The surface this antibody covered was made of a short stretch of helix, the strands beside it and the edges of a few loops. It belonged to a Lysobacter protein annotated as an ATP-binding sugar transporter from a pro-phage family. Every structure and outcome here came from prediction, and none was measured.

The target: MTSPFENMDDVLFETLGVVARIERDGGHTVRSLIMVRDGVERLGEFQQVIGRARHVVARNSEWVFRRGDEVTLDGRTQSVETLVRDDGLINEAILHG

The starting antibody Fv: VH: EVQLVQSGAEVKKPGASVKVSCKASGYTFTTFLIYWVRQAPGQGLEWIGEIYTSSGTANFNEKFKSRATLTVDTSTSTAYLELSSLRSEDTAVYYCARAPLENYWGQGTLVTVSS VL: DIQMTQSPSSLSASVGDRVTITCKASQNVYDNLAWFQQKPGKAPKGLIYSASTLQSGVPSRFSGSGSGTDFTLTISSLQPEDFATYYCQQQNGPPYTFGQGTKVEIK

Numbering runs sequentially along each chain, and residues without a heavy-chain or light-chain label are the target's. At the start, the heavy chain covered Glu14, Thr15, Val19, Arg31 and Leu33, while the light chain met Gly27, His28 and Thr29. Each design was built on the incumbent, the best so far, and compared with it.

The first design changed light-chain Asn32 to Phe, in CDR-L1, and came out far behind in the prediction. The asparagine had hydrogen-bonded to the backbone of Thr29, which a phenyl ring cannot do. No reliable binding arrangement emerged, perhaps because of that loss or the added bulk.

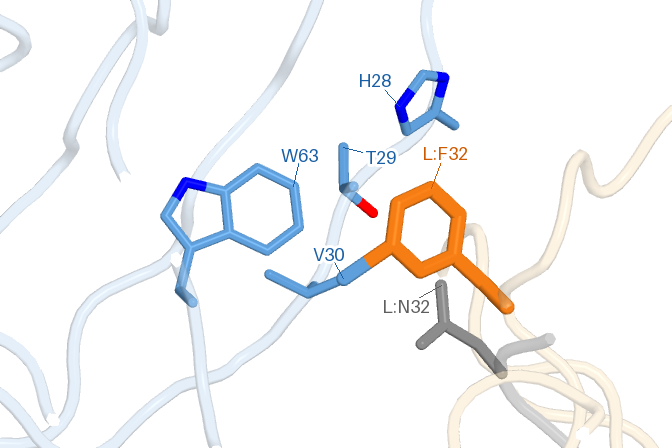
Light-chain Asn32 to Phe near His28, Thr29 and Val30, with the old side chain gray, the new one orange and the target's residues blue. Dashes in these pictures mark polar contacts in a single prediction; a bond that most other predictions lack is treated as absent in the text.

The second combined heavy-chain Thr31 to Asp, light-chain Tyr30 to Phe and light-chain Asn92 to Asp, and was expected to be a much weaker binder. In CDR-H1, the threonine had hydrogen-bonded to the backbone of Glu14. The CDR-L1 tyrosine had rested on Gly27 and His28, and the CDR-L3 asparagine had bonded to Gly27 and Thr29. Aspartates make poor partners for backbone carbonyls, but with three mutations and no trustworthy placement, the cause stayed open.

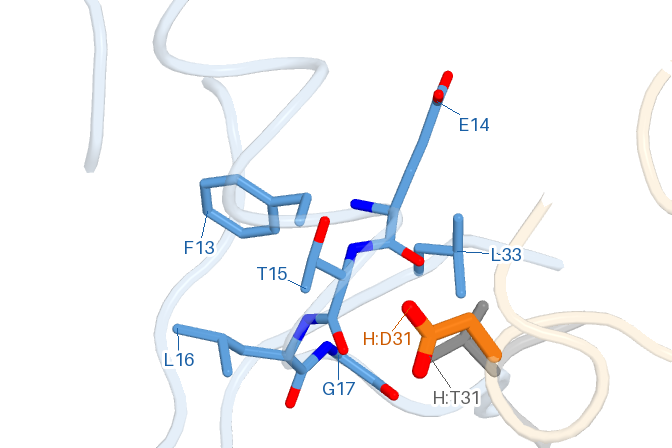
Heavy-chain Thr31 to Asp, laid onto the earlier pose, near Glu14, Thr15, Gly17 and Leu33.

Heavy-chain Thr31 to Val, heavy-chain Asn103 to His and light-chain Thr53 to Asn together came out ahead in the prediction. Valine gave up the hydrogen bond to Glu14, kept the packing on Glu14, Thr15 and Gly17 and the backbone pairing with Val19, and added Leu33. The other two positions, in CDR-H3 and CDR-L2, had no lasting target contact before or after. Heavy-chain Glu50 gained a salt bridge to Arg31, while light-chain Asn92 lost a bond to Thr29. A greasier fit near Leu33 was plausible, though no mutation was tested alone. All three entered the incumbent.

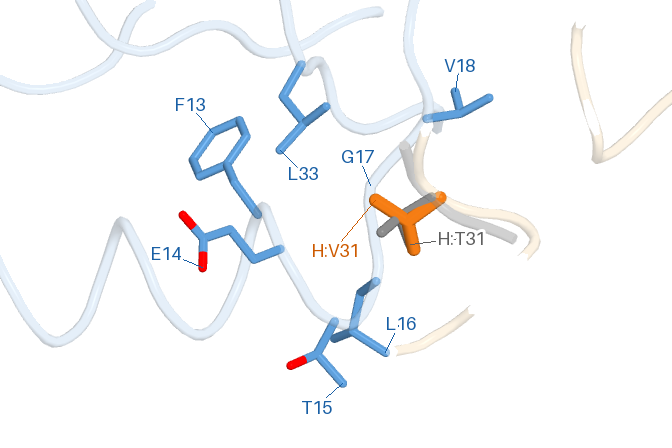
Heavy-chain Thr31 to Val beside Glu14, Thr15, Gly17 and Leu33.

With heavy-chain Glu102 to Leu, the antibody was predicted to bind more weakly. This CDR-H3 glutamate had formed a salt bridge with Arg31, whereas leucine found no stable partner. Light-chain Tyr96 picked up a hydrogen bond to Arg31, apparently too little to replace the charge, and heavy-chain Tyr52 left Val19.

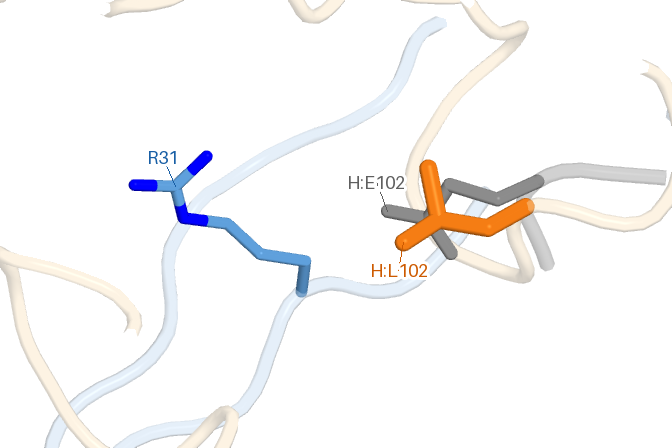
Heavy-chain Glu102 to Leu, shown with Arg31.

Light-chain Pro94 to Lys, in CDR-L3, was expected to make a far weaker binder. Proline had packed against Arg21, and the variant had no dependable pose. Lysine may have been repelled by the arginine, or the loop may have needed proline's stiffness.

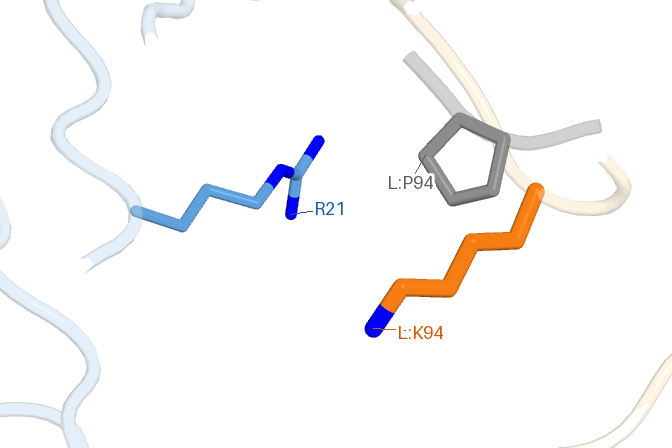
Light-chain Pro94 to Lys next to Arg21.

The sixth design joined heavy-chain Leu33 to Met, light-chain Gln91 to Trp and light-chain Pro94 to Glu, and came out behind in the prediction. In CDR-H1, methionine packed on Val19 as leucine had. In CDR-L3, where glutamine had grazed Arg31, tryptophan covered Thr29, Val30 and Arg31, and its backbone bonded to Arg21. The glutamate, however, lost proline's contact with Arg21. Heavy-chain Tyr52 shifted from Val19 to Leu73 and Asp74, and light-chain Asn32 and Asn92 lost their backbone bonds to Thr29 and Gly27, respectively. The new packing seemingly did not repay these losses.

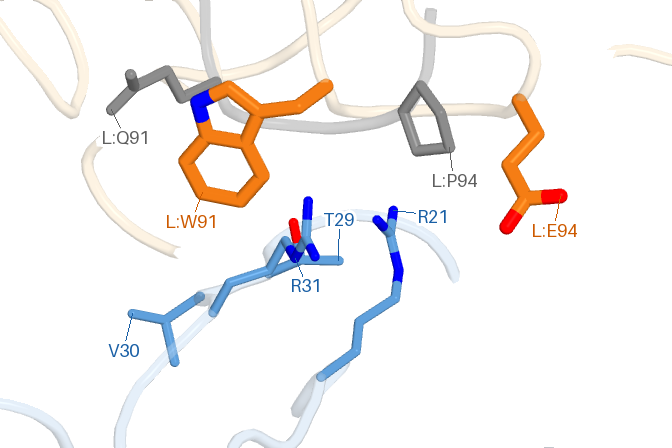
Light-chain Gln91 to Trp and Pro94 to Glu, with Arg21, Thr29, Val30 and Arg31.

Heavy-chain Thr28 to Glu, in CDR-H1, was predicted to bind more weakly. Threonine had only brushed Glu14 and Thr15. Glutamate packed on Thr15 but brought a negative charge near Glu14, a possible penalty, and heavy-chain Glu102 lost its salt bridge to Arg31.

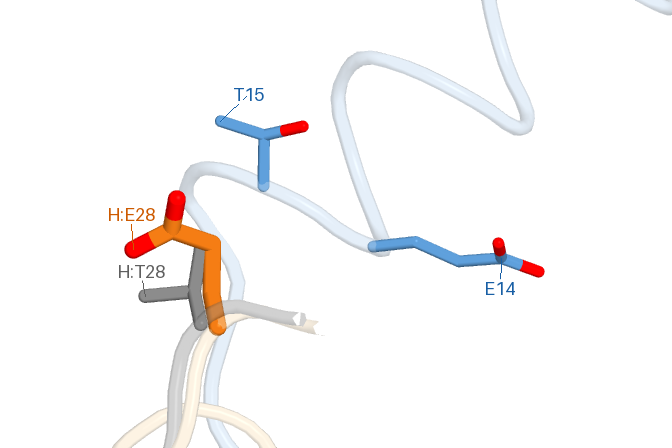
Heavy-chain Thr28 to Glu beside Glu14 and Thr15.

In CDR-H2, heavy-chain Ser55 to Arg came out behind in the prediction. Both side chains simply packed against Asp74, and the opposite charges formed no salt bridge. The contacts did not explain the decline.

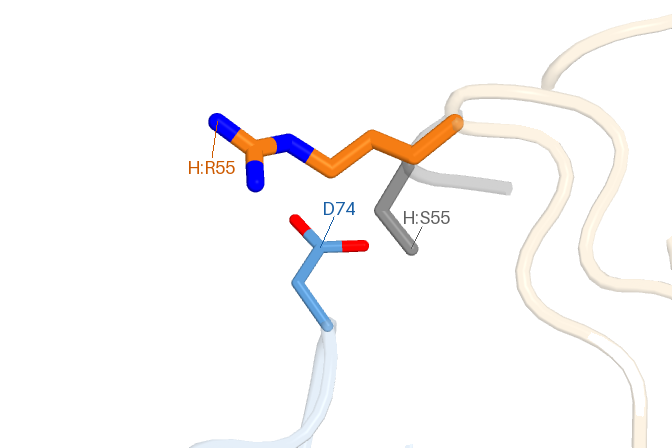
Heavy-chain Ser55 to Arg next to Asp74.

Light-chain Asn92 to Glu was predicted to bind far more weakly. Asparagine had bonded to the backbones of both Gly27 and Thr29. Glutamate kept hydrogen bonds with Thr29 and packed against it, but let go of Gly27. Together with the earlier aspartate variant, this suggested that a neutral amide, able to donate as well as accept, suited the position better than an acid.

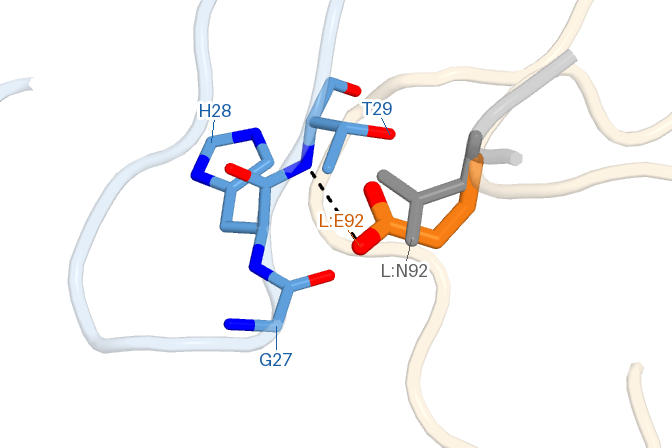
Light-chain Asn92 to Glu along Gly27, His28 and Thr29.

Light-chain Gln91 to Glu was expected to be a stronger binder, and became the incumbent. Like glutamine, the glutamate made only glancing contact with Arg31, but its charge may have complemented the arginine from a distance. Heavy-chain Tyr35 gained a hydrogen bond to Arg31, and heavy-chain Leu101 settled onto Leu33 and Glu62. Meanwhile, heavy-chain Glu102 lost its salt bridge, and light-chain Asn92 its bond to the Thr29 backbone.

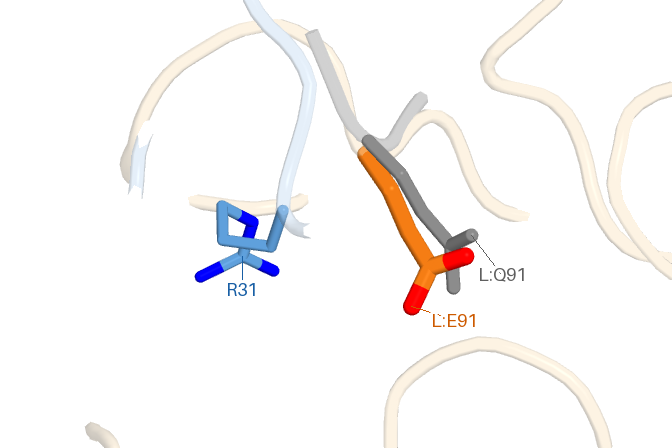
Light-chain Gln91 to Glu, shown with Arg31.

Heavy-chain Thr28 to Asn came out about level in the prediction, so the incumbent stood. A faint touch on Glu14 and Thr15 became a hydrogen bond to the Thr15 backbone. At the rim of an interface, such a bond may merely replace one to water.

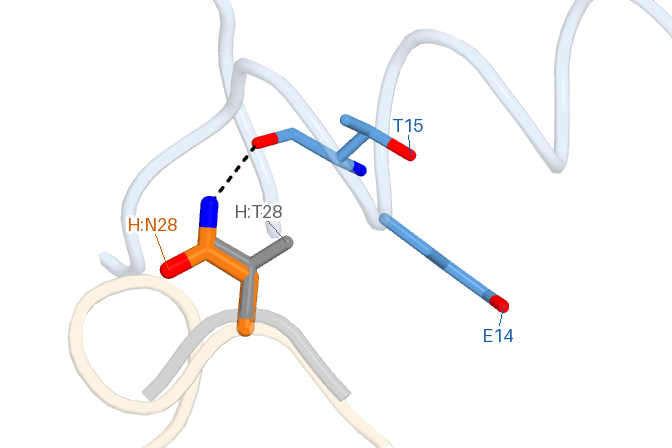
Heavy-chain Thr28 to Asn beside Glu14 and Thr15.

The twelfth design carried heavy-chain Val31 to His, heavy-chain Pro100 to Trp and light-chain Tyr30 to Gln, and was expected to be a much weaker binder. The antibody sat differently on the target. Histidine traded valine's packing for contact with Val18 and a bond to the Gly17 backbone. In CDR-H3, tryptophan added Ala20 and Arg21 to proline's Val19 and Arg31. Glutamine bonded to the backbones of Gly27 and His28, where tyrosine had bonded to Gly26 and packed on His28. The two enlarged side chains may have forced the move, though neither was isolated.

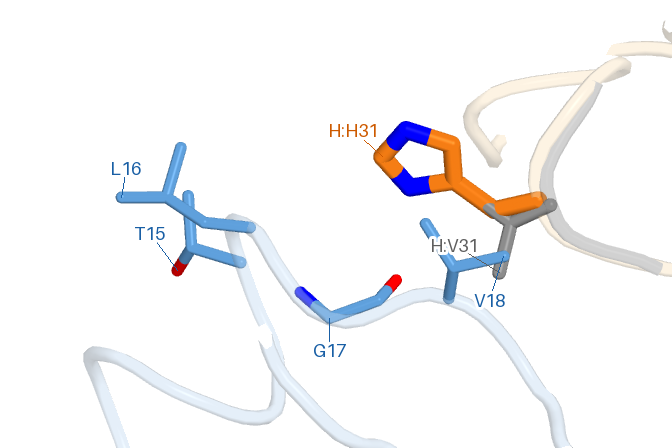
Heavy-chain Val31 to His, with the old binder laid onto the new pose, near Thr15, Leu16, Gly17 and Val18.

Light-chain Pro95 to Thr was predicted to bind more tightly, and was carried forward. Neither residue held a contact with the target, so any benefit was probably indirect, through the shape of CDR-L3. Light-chain Asn92 regained the Thr29 backbone, heavy-chain Leu33 packed on Arg31, and heavy-chain Pro100 reached the target's Leu33. Heavy-chain Tyr35 and light-chain Tyr96 gave up hydrogen bonds to Arg31.

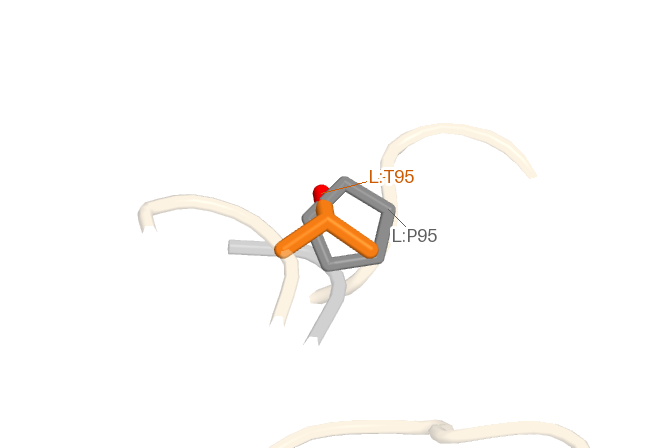
Light-chain Pro95 to Thr, with no target residue close enough to be drawn.

Heavy-chain Val31 to Ile, heavy-chain Leu101 to Thr and light-chain Asn32 to Asp together came out far behind in the prediction. Isoleucine kept most of valine's contacts but lost Glu14. In CDR-H3, threonine lost leucine's packing on Leu33 and scarcely reached Glu62. Aspartate bonded to His28 instead of the Thr29 backbone. Despite some new contacts elsewhere, the incumbent's salt bridge from light-chain Glu91 to Arg31 also broke. Any of these losses could have contributed.

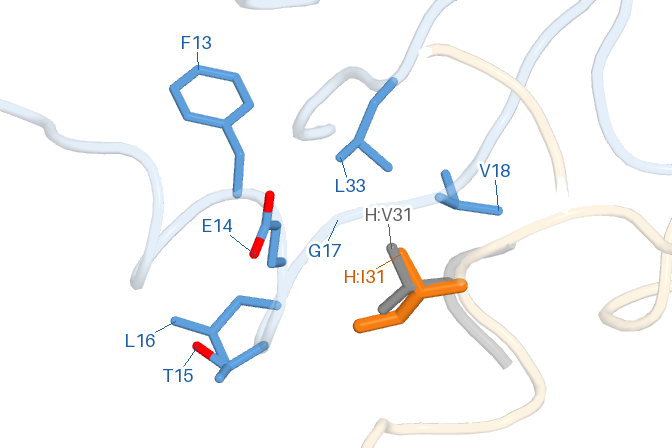
Heavy-chain Val31 to Ile among Glu14, Thr15, Gly17 and Leu33.

Heavy-chain Val31 to Phe was predicted to bind much more weakly. The ring still touched Gly17 and Leu33, but valine's packing on Glu14 and Thr15 and its backbone pairing with Val19 were gone. Heavy-chain Phe32 also left Glu14, and heavy-chain Pro100 left Leu33. The site appeared too tight for an aromatic ring.

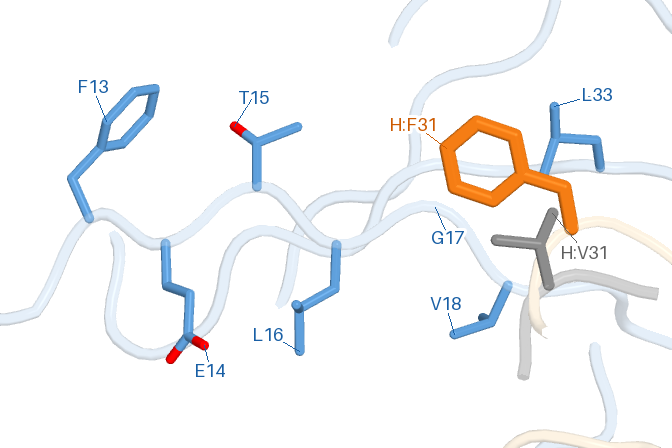
Heavy-chain Val31 to Phe among Glu14, Thr15, Gly17 and Leu33.

The best design overall was therefore the thirteenth, with heavy-chain Val31 and His103 and light-chain Asn53, Glu91 and Thr95. It had a confidently modelled interface and was expected to be a far stronger binder than the start.

Its sequence: VH: EVQLVQSGAEVKKPGASVKVSCKASGYTFTVFLIYWVRQAPGQGLEWIGEIYTSSGTANFNEKFKSRATLTVDTSTSTAYLELSSLRSEDTAVYYCARAPLEHYWGQGTLVTVSS VL: DIQMTQSPSSLSASVGDRVTITCKASQNVYDNLAWFQQKPGKAPKGLIYSASNLQSGVPSRFSGSGSGTDFTLTISSLQPEDFATYYCQQENGPTYTFGQGTKVEIK

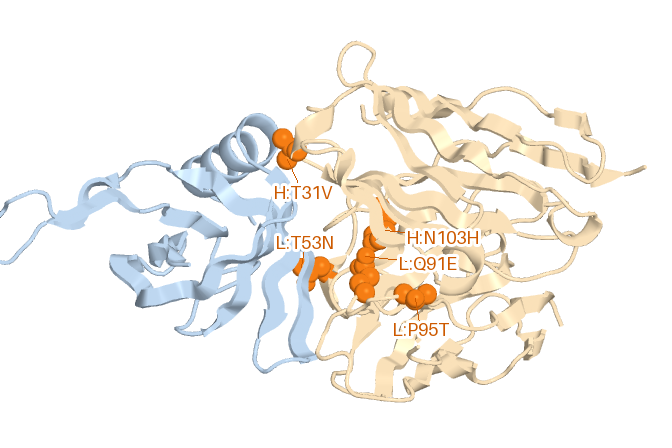
The final complex, with the target pale blue, the binder pale orange and side chains that differ from the start as orange spheres.

What, then, did this target want? The predictions favored a small, branched side chain at heavy-chain 31, tucked against Glu14, Thr15, Gly17 and Leu33 with its backbone paired to Val19. Around it, heavy-chain Phe32, Leu33, Tyr52, Pro100 and Leu101 supplied largely nonpolar cover for the target's Val19 and Leu33. They favored acids around Arg31, finally heavy-chain Glu50 and light-chain Glu91, and asparagines at light-chain 32 and 92 to meet the backbone of Gly27 and Thr29. In CDR-L3, they preferred proline at 94 and threonine at 95.

The predictions argued against rings at heavy-chain 31 or light-chain 32, acids at heavy-chain 28 or light-chain 92, leucine in place of heavy-chain Glu102, and basic residues at heavy-chain 55 or light-chain 94. Extra contacts tended not to pay when they displaced the backbone hydrogen bonds already there.